# Fitting a minibinder to an N-acetyltransferase surface

The binder covers a patch of an N-acetyltransferase domain-containing protein made up of two helical stretches and nearby loops. It meets this surface with a helix, a loop and the strands of its sheet.

Target: MPHTAGGQLPDPREVVTGPLDLSARVDEALAVQAVAFGLTDEEIGVRRHIVLRHMSTPGARALGATTEGDRLVGFVYGMPNDRSQWWSTVVEPYLRQEGTEGWLDDSFVITELHVHPAFQHRGIGRGLITRLTDAAAEPRSLLSALDTDSPARALYRSLGYRDLARRVQFPSAPQPYAVMGAWLPLRR

Starting binder, 92 residues: MEEIYQEVKKALEEVKKNGKSESLKFEFKYDPDKDEDLSRDKLVDNVQKLEKRIKDFIEKELPDYNYFVNLYGDNHGGENYLFIFISLKKKQ

Backbone model:
């Protein structure tokens, strides 16, 4: 019997990546995220609000991974960083303590990266983040990830991301994050 | 921050009065260069304190409710916003 989280079986279907109109497909994208993270309806509602506002930010871009029937099975989005943004305001004191606050300038932030559990472990996440950052004008990229040992953190390190600050506490977040940065283009 | 808390508290008192399940949304525009309580150096700590005050009030005054509270920020059109979302569901 196959073993997957939440009873998901591996799905063998082929996947294609390309541009995603995330504002138009936000509920599909959040469904992927909710399956991967077990989000409650309340958490989905908050994230919906945030995603839609992010996608109206100048320079915001999204890519999707789709399978037959145009079904969305993964997505990534990001934007050029702006020090006035909430994310930057929260992380800046932590980066300053480490002497890495200069990374907030001229960086492209990866805001969300998610792949449906049935399609994980096939390089889709790596492909999405690599393709998104290949199009970035900025020389560097930033992201935050839960401050735990995880496959996501291992992926980011393999792409050239390193910790710029640890144990970053976002309001209303139950667990701390690490802020990570990489020079672009990402390591292959 | 006290004004923000009092506005939220007033809405929670109305939920207590009517006894129904509710979702509440609040939006507060701020300027991190002018609003002392929401400056870059104080923002995280004061938002966390505000969240605790809200949760403490719900637990004390609305014990018959399950709740979800999330405070988060956003920037849109060069403006900064603090959002507060509260879901209150009456226990069975």
């Amino acid at each position: 019997m196959p073993h997957t989280a939440g009873g998901q079986l591996p799905d063998p279907r082929e996947v294609v990546t390309g541009p995603l109109d995330l504002s138009a497909r936000v509920d599909e994208a959040l469904a992927v995220q909710a399956v991967a993270f077990g989000l409650t309806d309340e958490e989905i509602g908050v994230r919906r609000h945030i995603v839609l506002r992010h996608m109206s930010t100048p320079g915001a871009r999204a890519l999707g991974a789709t399978t037959e029937g145009d079904r969305l099975v993964g997505f990534v989005y990001g934007m050029p960083n702006d020090r006035s943004q909430w994310w930057s305001t929260v992380v800046e004191p932590y980066l300053r303590q480490e002497g890495t606050e200069g990374w907030l300038d001229d960086s492209f932030v990866i805001t969300e990266l998610h792949v449906h559990p049935a399609f994980q472990h096939r390089g889709i996440g790596r492909g999405l983040i690599t393709r998104l950052t290949d199009a970035a004008a900025e020389p560097r990229s930033l992201l935050s990830a839960l401050d735990t040992d995880s496959p996501a953190r291992a992926l980011y390190r393999s792409l050239g991301y390193r910790d710029l600050a640890r144990r970053v506490q976002f309001p209303s977040a139950p667990q701390p994050y690490a802020v990570m940065g990489a020079w672009l283009p990402l390591r292959r | 921050m006290e004004e923000i808390y009092q506005e939220v508290k007033k809405a929670l008192e109305e939920v207590k009065k009517n006894g129904k399940s509710e979702s509440l949304k609040f939006e507060f525009k701020y300027d991190p260069d002018k609003d002392e309580d929401l400056s870059r150096d104080k923002l995280v700590d004061n938002v966390q304190k505000l969240e605790k005050r809200i949760k403490d009030f719900i637990e004390k005054e609305l014990p018959d409710y399950n709740y979800f509270v999330n405070l988060y920020g956003d920037n849109h059109g060069g403006e900064n916003y603090l959002f507060i979302f509260i879901s209150l569901k009456k226990k069975q």

All structures and effects here come from computation, not experiment. Each design adds swaps to the working design, the best binder so far, and is compared with it. Swapped residues always belong to the binder.

## The rim and the sheet face

The first design puts histidine in place of Arg40, which rests on target Thr89, and arginine in place of Ser87, which hydrogen-bonds to target Glu42. Predicted affinity declines. His40 only grazes the target, Arg87 lies against Glu42 without the hydrogen bond, and binder Lys89 loses its salt bridge to that glutamate. Adding a positive charge near an acid does not guarantee a pairing.

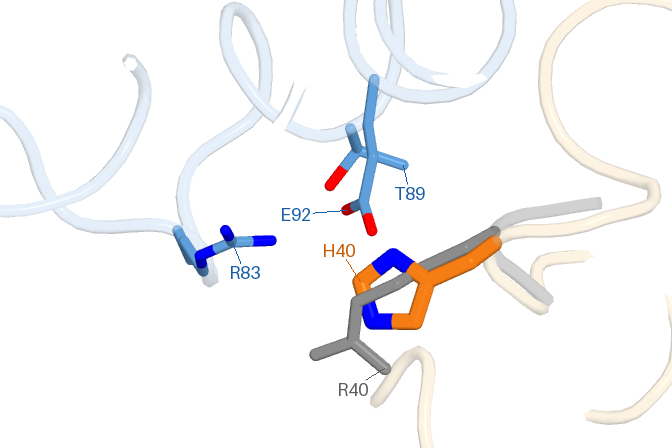
Histidine in place of Arg40 near target Arg83, Thr89 and Glu92, with the old side chain gray, the new one orange and target residues blue. Here and below, any dashes link polar atoms that lie close in one sampled model; a bond that most other predictions lack is treated as absent in the text.

Next come lysine in place of Glu51, which hydrogen-bonds to target Ser172, and serine in place of Asn75, which brushes target Ser84 and Gln85. The model suggests this binder holds the target less well. The new residues bond to the target backbone at Pro171 and Ser84, respectively, but both Glu51's bonds and binder Leu71's backbone bond to Ser172 disappear. Releasing that serine may be the cost.

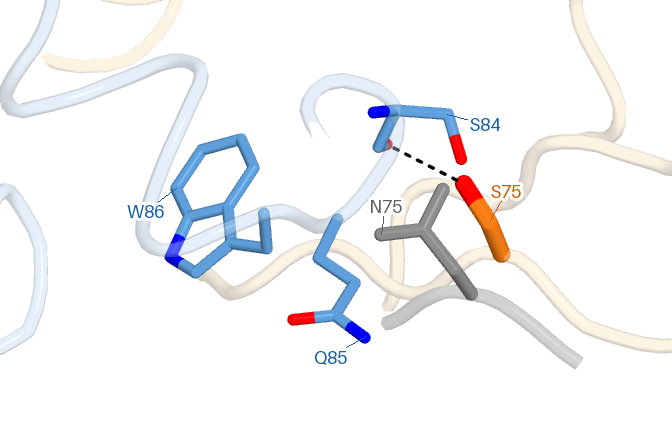
Serine in place of Asn75, with target Ser84, Gln85 and Trp86.

Leucine goes in place of Phe83, which lies on target His49 and Arg53, and isoleucine in place of Phe85, which covers target Glu42 and Val46. With these in place, computed binding stays about level. Both smaller side chains hardly reach the target, so the rings seem dispensable.

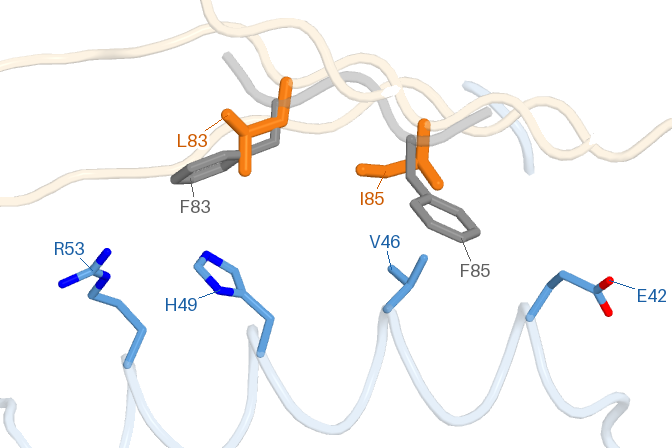
Leucine for Phe83 and isoleucine for Phe85, with target Glu42, Val46, His49 and Arg53.

Now phenylalanine goes in place of Asn70, which touches target Val46, and tyrosine in place of Phe83, against target His49 and Arg53. The complex is expected to be more stable, and this becomes the working design. Phe70 spans target Val46, Ile50 and Ser172, while Tyr83 keeps only His49. Binder Arg40 also gains bonds to target Arg83, Thr89 and Glu92. A ring covering nonpolar surface is a plausible cause, though neither swap is tested alone.

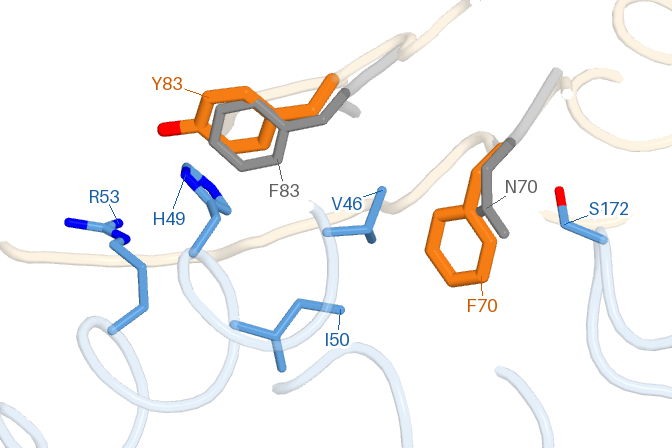
Phenylalanine for Asn70 and tyrosine for Phe83, with target Val46, His49, Ile50, Arg53 and Ser172.

## Around target Trp86 and Arg53

Valine in place of Leu43, which rests on target Trp86, comes with tyrosine in place of Leu71, whose backbone bonds to target Ser172. The pair is predicted to be detrimental to binding. Both contacts survive, leaving the decline unexplained.

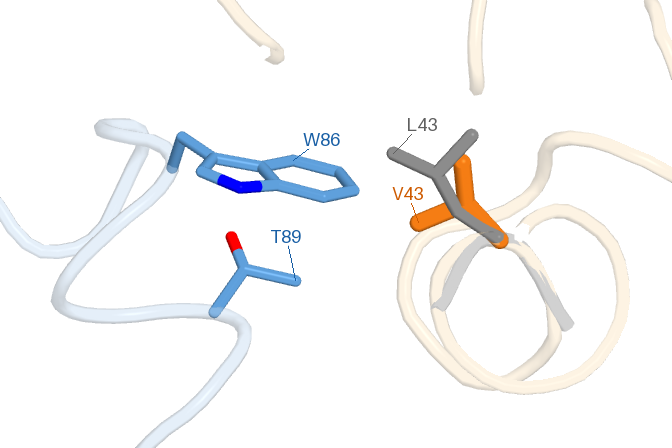
Valine in place of Leu43, with target Trp86 and Thr89.

Histidine goes in place of Phe68, which covers target Glu42, Glu43 and Val46, and isoleucine in place of Tyr72, which touches target Ile50 and Trp86 and hydrogen-bonds to His54. In the model, this greatly impairs binding. His68 keeps only Glu43, and Ile72 retains the packing but has no hydroxyl for His54. Lost nonpolar cover on Val46 may contribute.

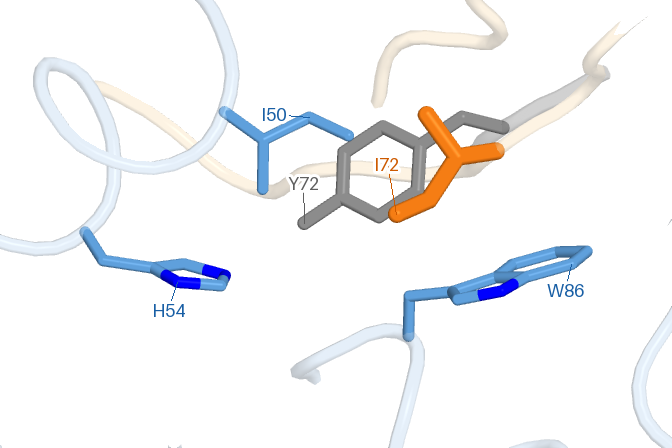
Isoleucine in place of Tyr72, with target Ile50, His54 and Trp86.

The next design has tyrosine in place of Gly73, which skims target Trp86, and aspartate in place of His76, which lies against and hydrogen-bonds to target Arg53. Predicted affinity drops sharply. Tyr73 reaches target Trp86 and Thr89, and Asp76 forms a salt bridge with Arg53, but binder Val44 leaves target Pro171 and Arg40 loses its Thr89 bond. The ring may wedge the binder's helix away.

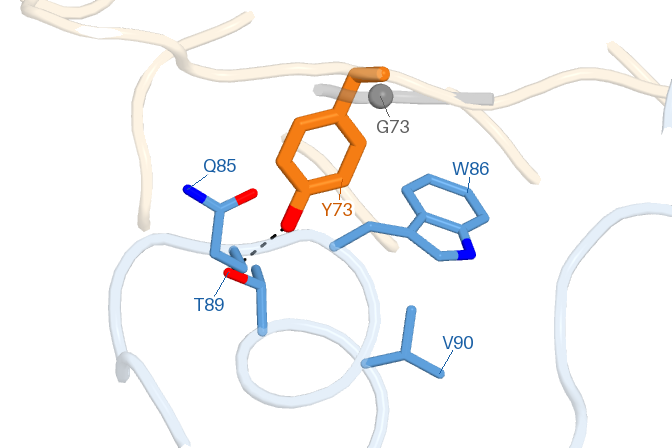
Tyrosine in place of Gly73, with target Gln85, Trp86, Thr89 and Val90.

Glutamine goes in place of Asp74, salt-bridged to target Arg53, and tyrosine in place of Asn75, which just meets target Ser84. The binder is modelled to bind about as well as before. Gln74 still touches Arg53, while Tyr75 lies on Ser84 and makes a backbone bond to target Gln85. These gains may offset the lost salt bridge and Arg40's lost bonds to target Thr89 and Glu92.

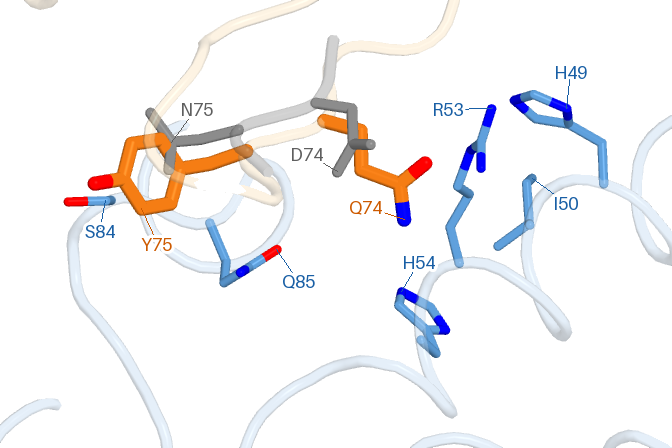
Glutamine for Asp74 and tyrosine for Asn75, with target His49, Ile50, Arg53, His54, Ser84 and Gln85.

## The central strand and its flanks

Valine in place of Glu51, bonded to target Ser172, accompanies asparagine in place of Phe70, which spans target Val46, Ile50 and Ser172. Computed binding falls. Val51 cannot make the glutamate's hydrogen bonds and Asn70 reaches only Val46, so both probably loosen the hold on Ser172.

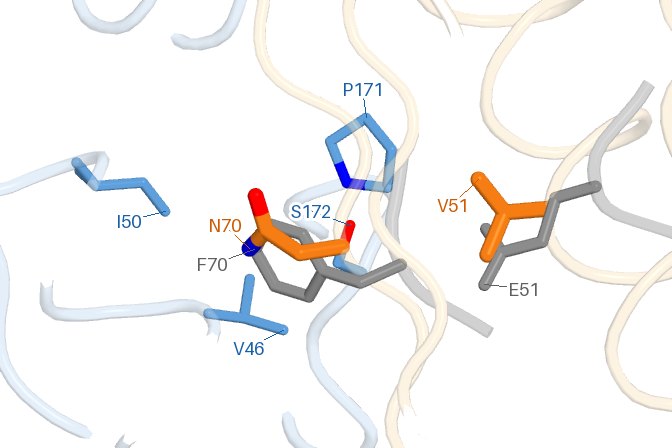
Valine for Glu51 and asparagine for Phe70, with target Val46, Ile50, Pro171 and Ser172.

Glutamine goes in place of Arg40, which bonds to target Arg83, Thr89 and Glu92, and asparagine in place of Phe85, on target Val46 and His49. The complex should be about as stable as before, by prediction. Gln40 hydrogen-bonds to Glu92 and Asn85 still touches Val46. Neither the arginine's network nor this ring appears essential.

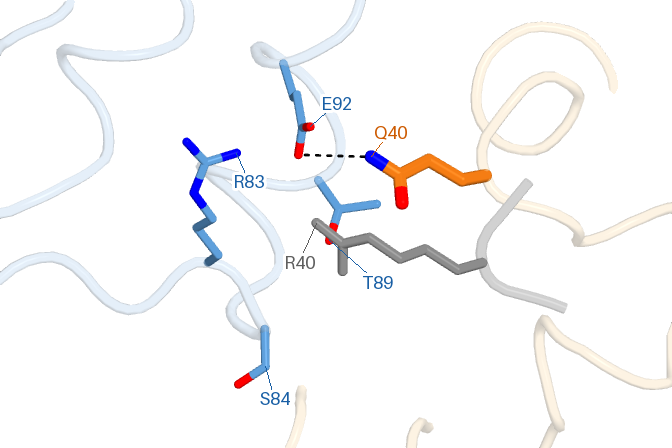
Glutamine in place of Arg40, with target Arg83, Ser84, Thr89 and Glu92.

Threonine in place of Phe70, on target Val46, Ile50 and Ser172, is paired with tryptophan in place of Gly73, beside target Trp86. The computed effect on binding is strongly detrimental. Thr70 keeps only Val46. Trp73 makes broad contact, but binder Leu43 leaves Trp86 and Val44 leaves target Pro171. Again, bulk at position 73 seems to displace the helix.

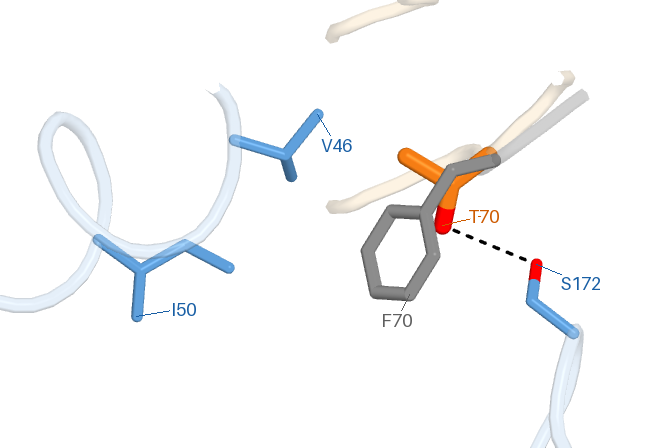
Threonine in place of Phe70, with target Val46, Ile50 and Ser172.

Phenylalanine goes in place of His76, bonded to target Arg53, and tryptophan in place of Tyr81, which has no lasting target contact. This makes little difference to predicted binding. Phe76 lies along target Arg53, Ser56 and Thr57, perhaps trading the hydrogen bond for packing, while Trp81 merely brushes Arg53.

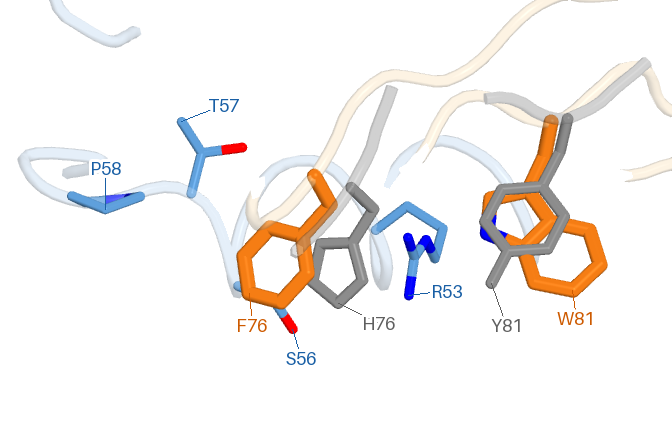
Phenylalanine for His76 and tryptophan for Tyr81, with target Arg53, Ser56, Thr57 and Pro58.

Glutamine again goes in place of Arg40, the partner of target Arg83, Thr89 and Glu92, now with glutamate in place of Leu71, backbone-bonded to target Ser172. Modelled affinity declines. Gln40 keeps Arg83 and Thr89, and Glu71 adds a bond to Ser172. Since Gln40 was tolerated earlier, suspicion falls on losing Leu71, whose side chain may support the binder's own fold.

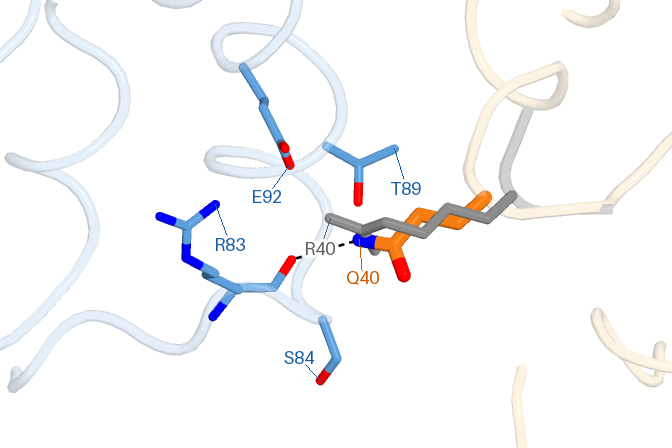
Glutamine in place of Arg40, with target Arg83, Ser84, Thr89 and Glu92.

Valine goes in place of Phe70, across target Val46, Ile50 and Ser172, and aspartate in place of His76, against target Arg53. The prediction is much weaker binding. Val70 misses Ile50, and binder Phe68 comes off Val46, suggesting a poorly filled nonpolar patch. Asp76 again pairs with Arg53, and again the salt bridge does not rescue the design.

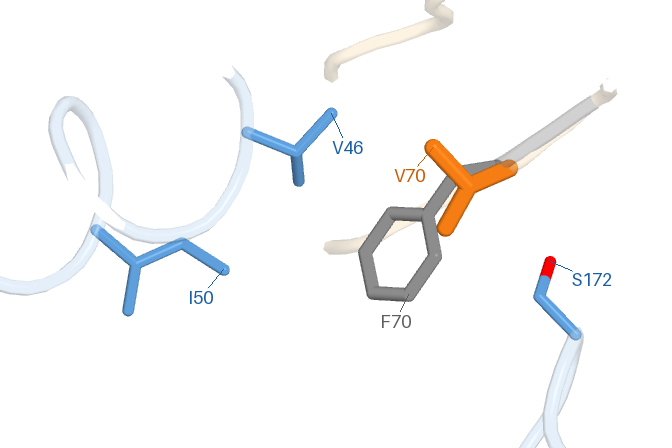
Valine in place of Phe70, with target Val46, Ile50 and Ser172.

## The target's Pro171 loop

Phenylalanine goes in place of Gln48, which touches target Pro171, and aspartate in place of Asn80, which makes no steady contact. Computed binding rises, and both swaps join the working design. Phe48 spreads over target Gln169, Phe170 and Pro171, while Asp80 stays off the target. Aromatic rings pack well on proline and phenylalanine, making Phe48 the likelier contributor, though it is not isolated.

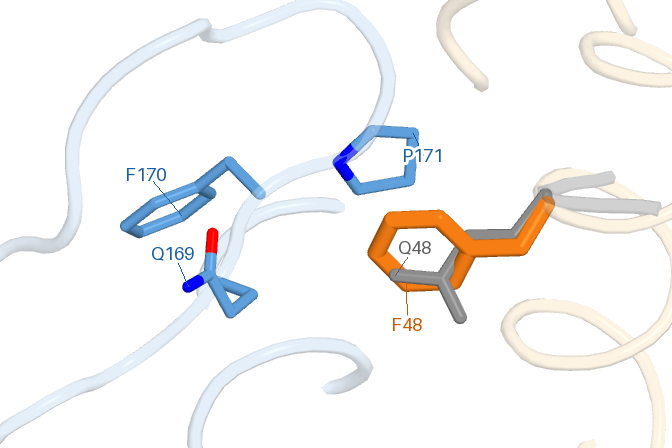
Phenylalanine in place of Gln48, with target Gln169, Phe170 and Pro171.

Leucine in place of Phe48, on that same loop, comes with proline in place of Val69, which grazes target Ser172. The complex is predicted to be less stable. Leu48 loses target Phe170, and binder Phe68 leaves target Val46. Pro69 still only grazes Ser172 but lacks a backbone NH and may distort its strand, so either swap could be responsible.

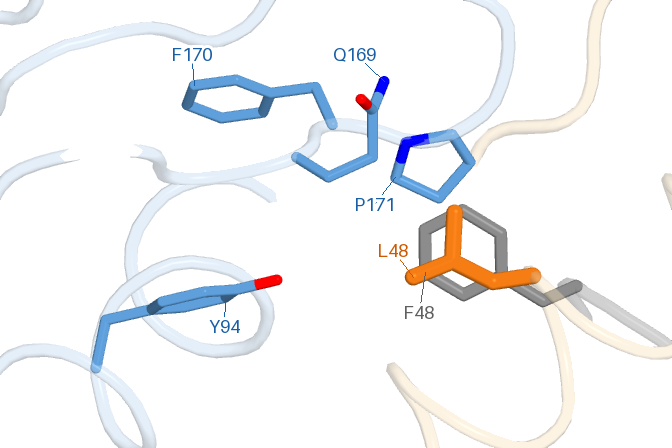
Leucine in place of Phe48, with target Tyr94, Gln169, Phe170 and Pro171.

## What this surface asks of a binder

The best design carries Phe48, Phe70, Asp80 and Tyr83. It is predicted to bind far better than the starting binder, and its interface is modelled with confidence.

Final binder: MEEIYQEVKKALEEVKKNGKSESLKFEFKYDPDKDEDLSRDKLVDNVFKLEKRIKDFIEKELPDYNYFVFLYGDNHGGEDYLYIFISLKKKQ

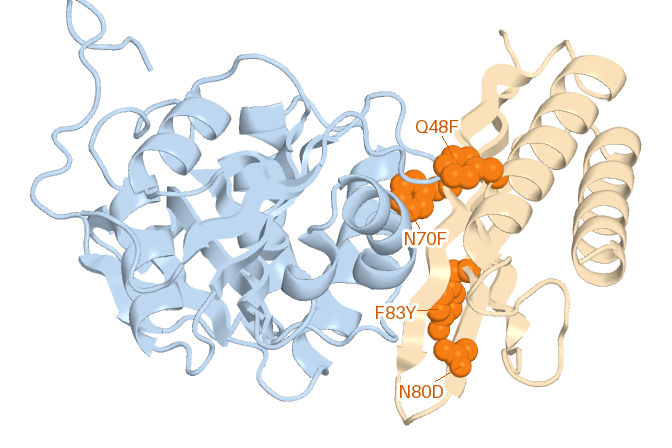
The final complex, with the target pale blue, the binder pale orange and side chains that differ from the start as orange spheres.

The predictions favor aromatic side chains over the target's nonpolar patches: binder Phe68, Phe70 and Tyr72 across Val46 and Ile50, and Phe48 on Phe170 and Pro171. They also favor keeping binder Leu43, Val44 and Val47 against target Trp86, and holding target Ser172 through Glu51 and the backbone of Leu71. Binder positions 74, 75, 81, 83 and 85 look more forgiving, and position 40 can accept glutamine.

Because swaps come in pairs, individual blame remains an inference. Still, the predictions argue against bulk at binder position 73, smaller residues at 70, aspartate at 76, proline at 69, and replacing Glu51 or Leu71. They give little reason to add a salt bridge or a large side chain if existing packing is lost in exchange.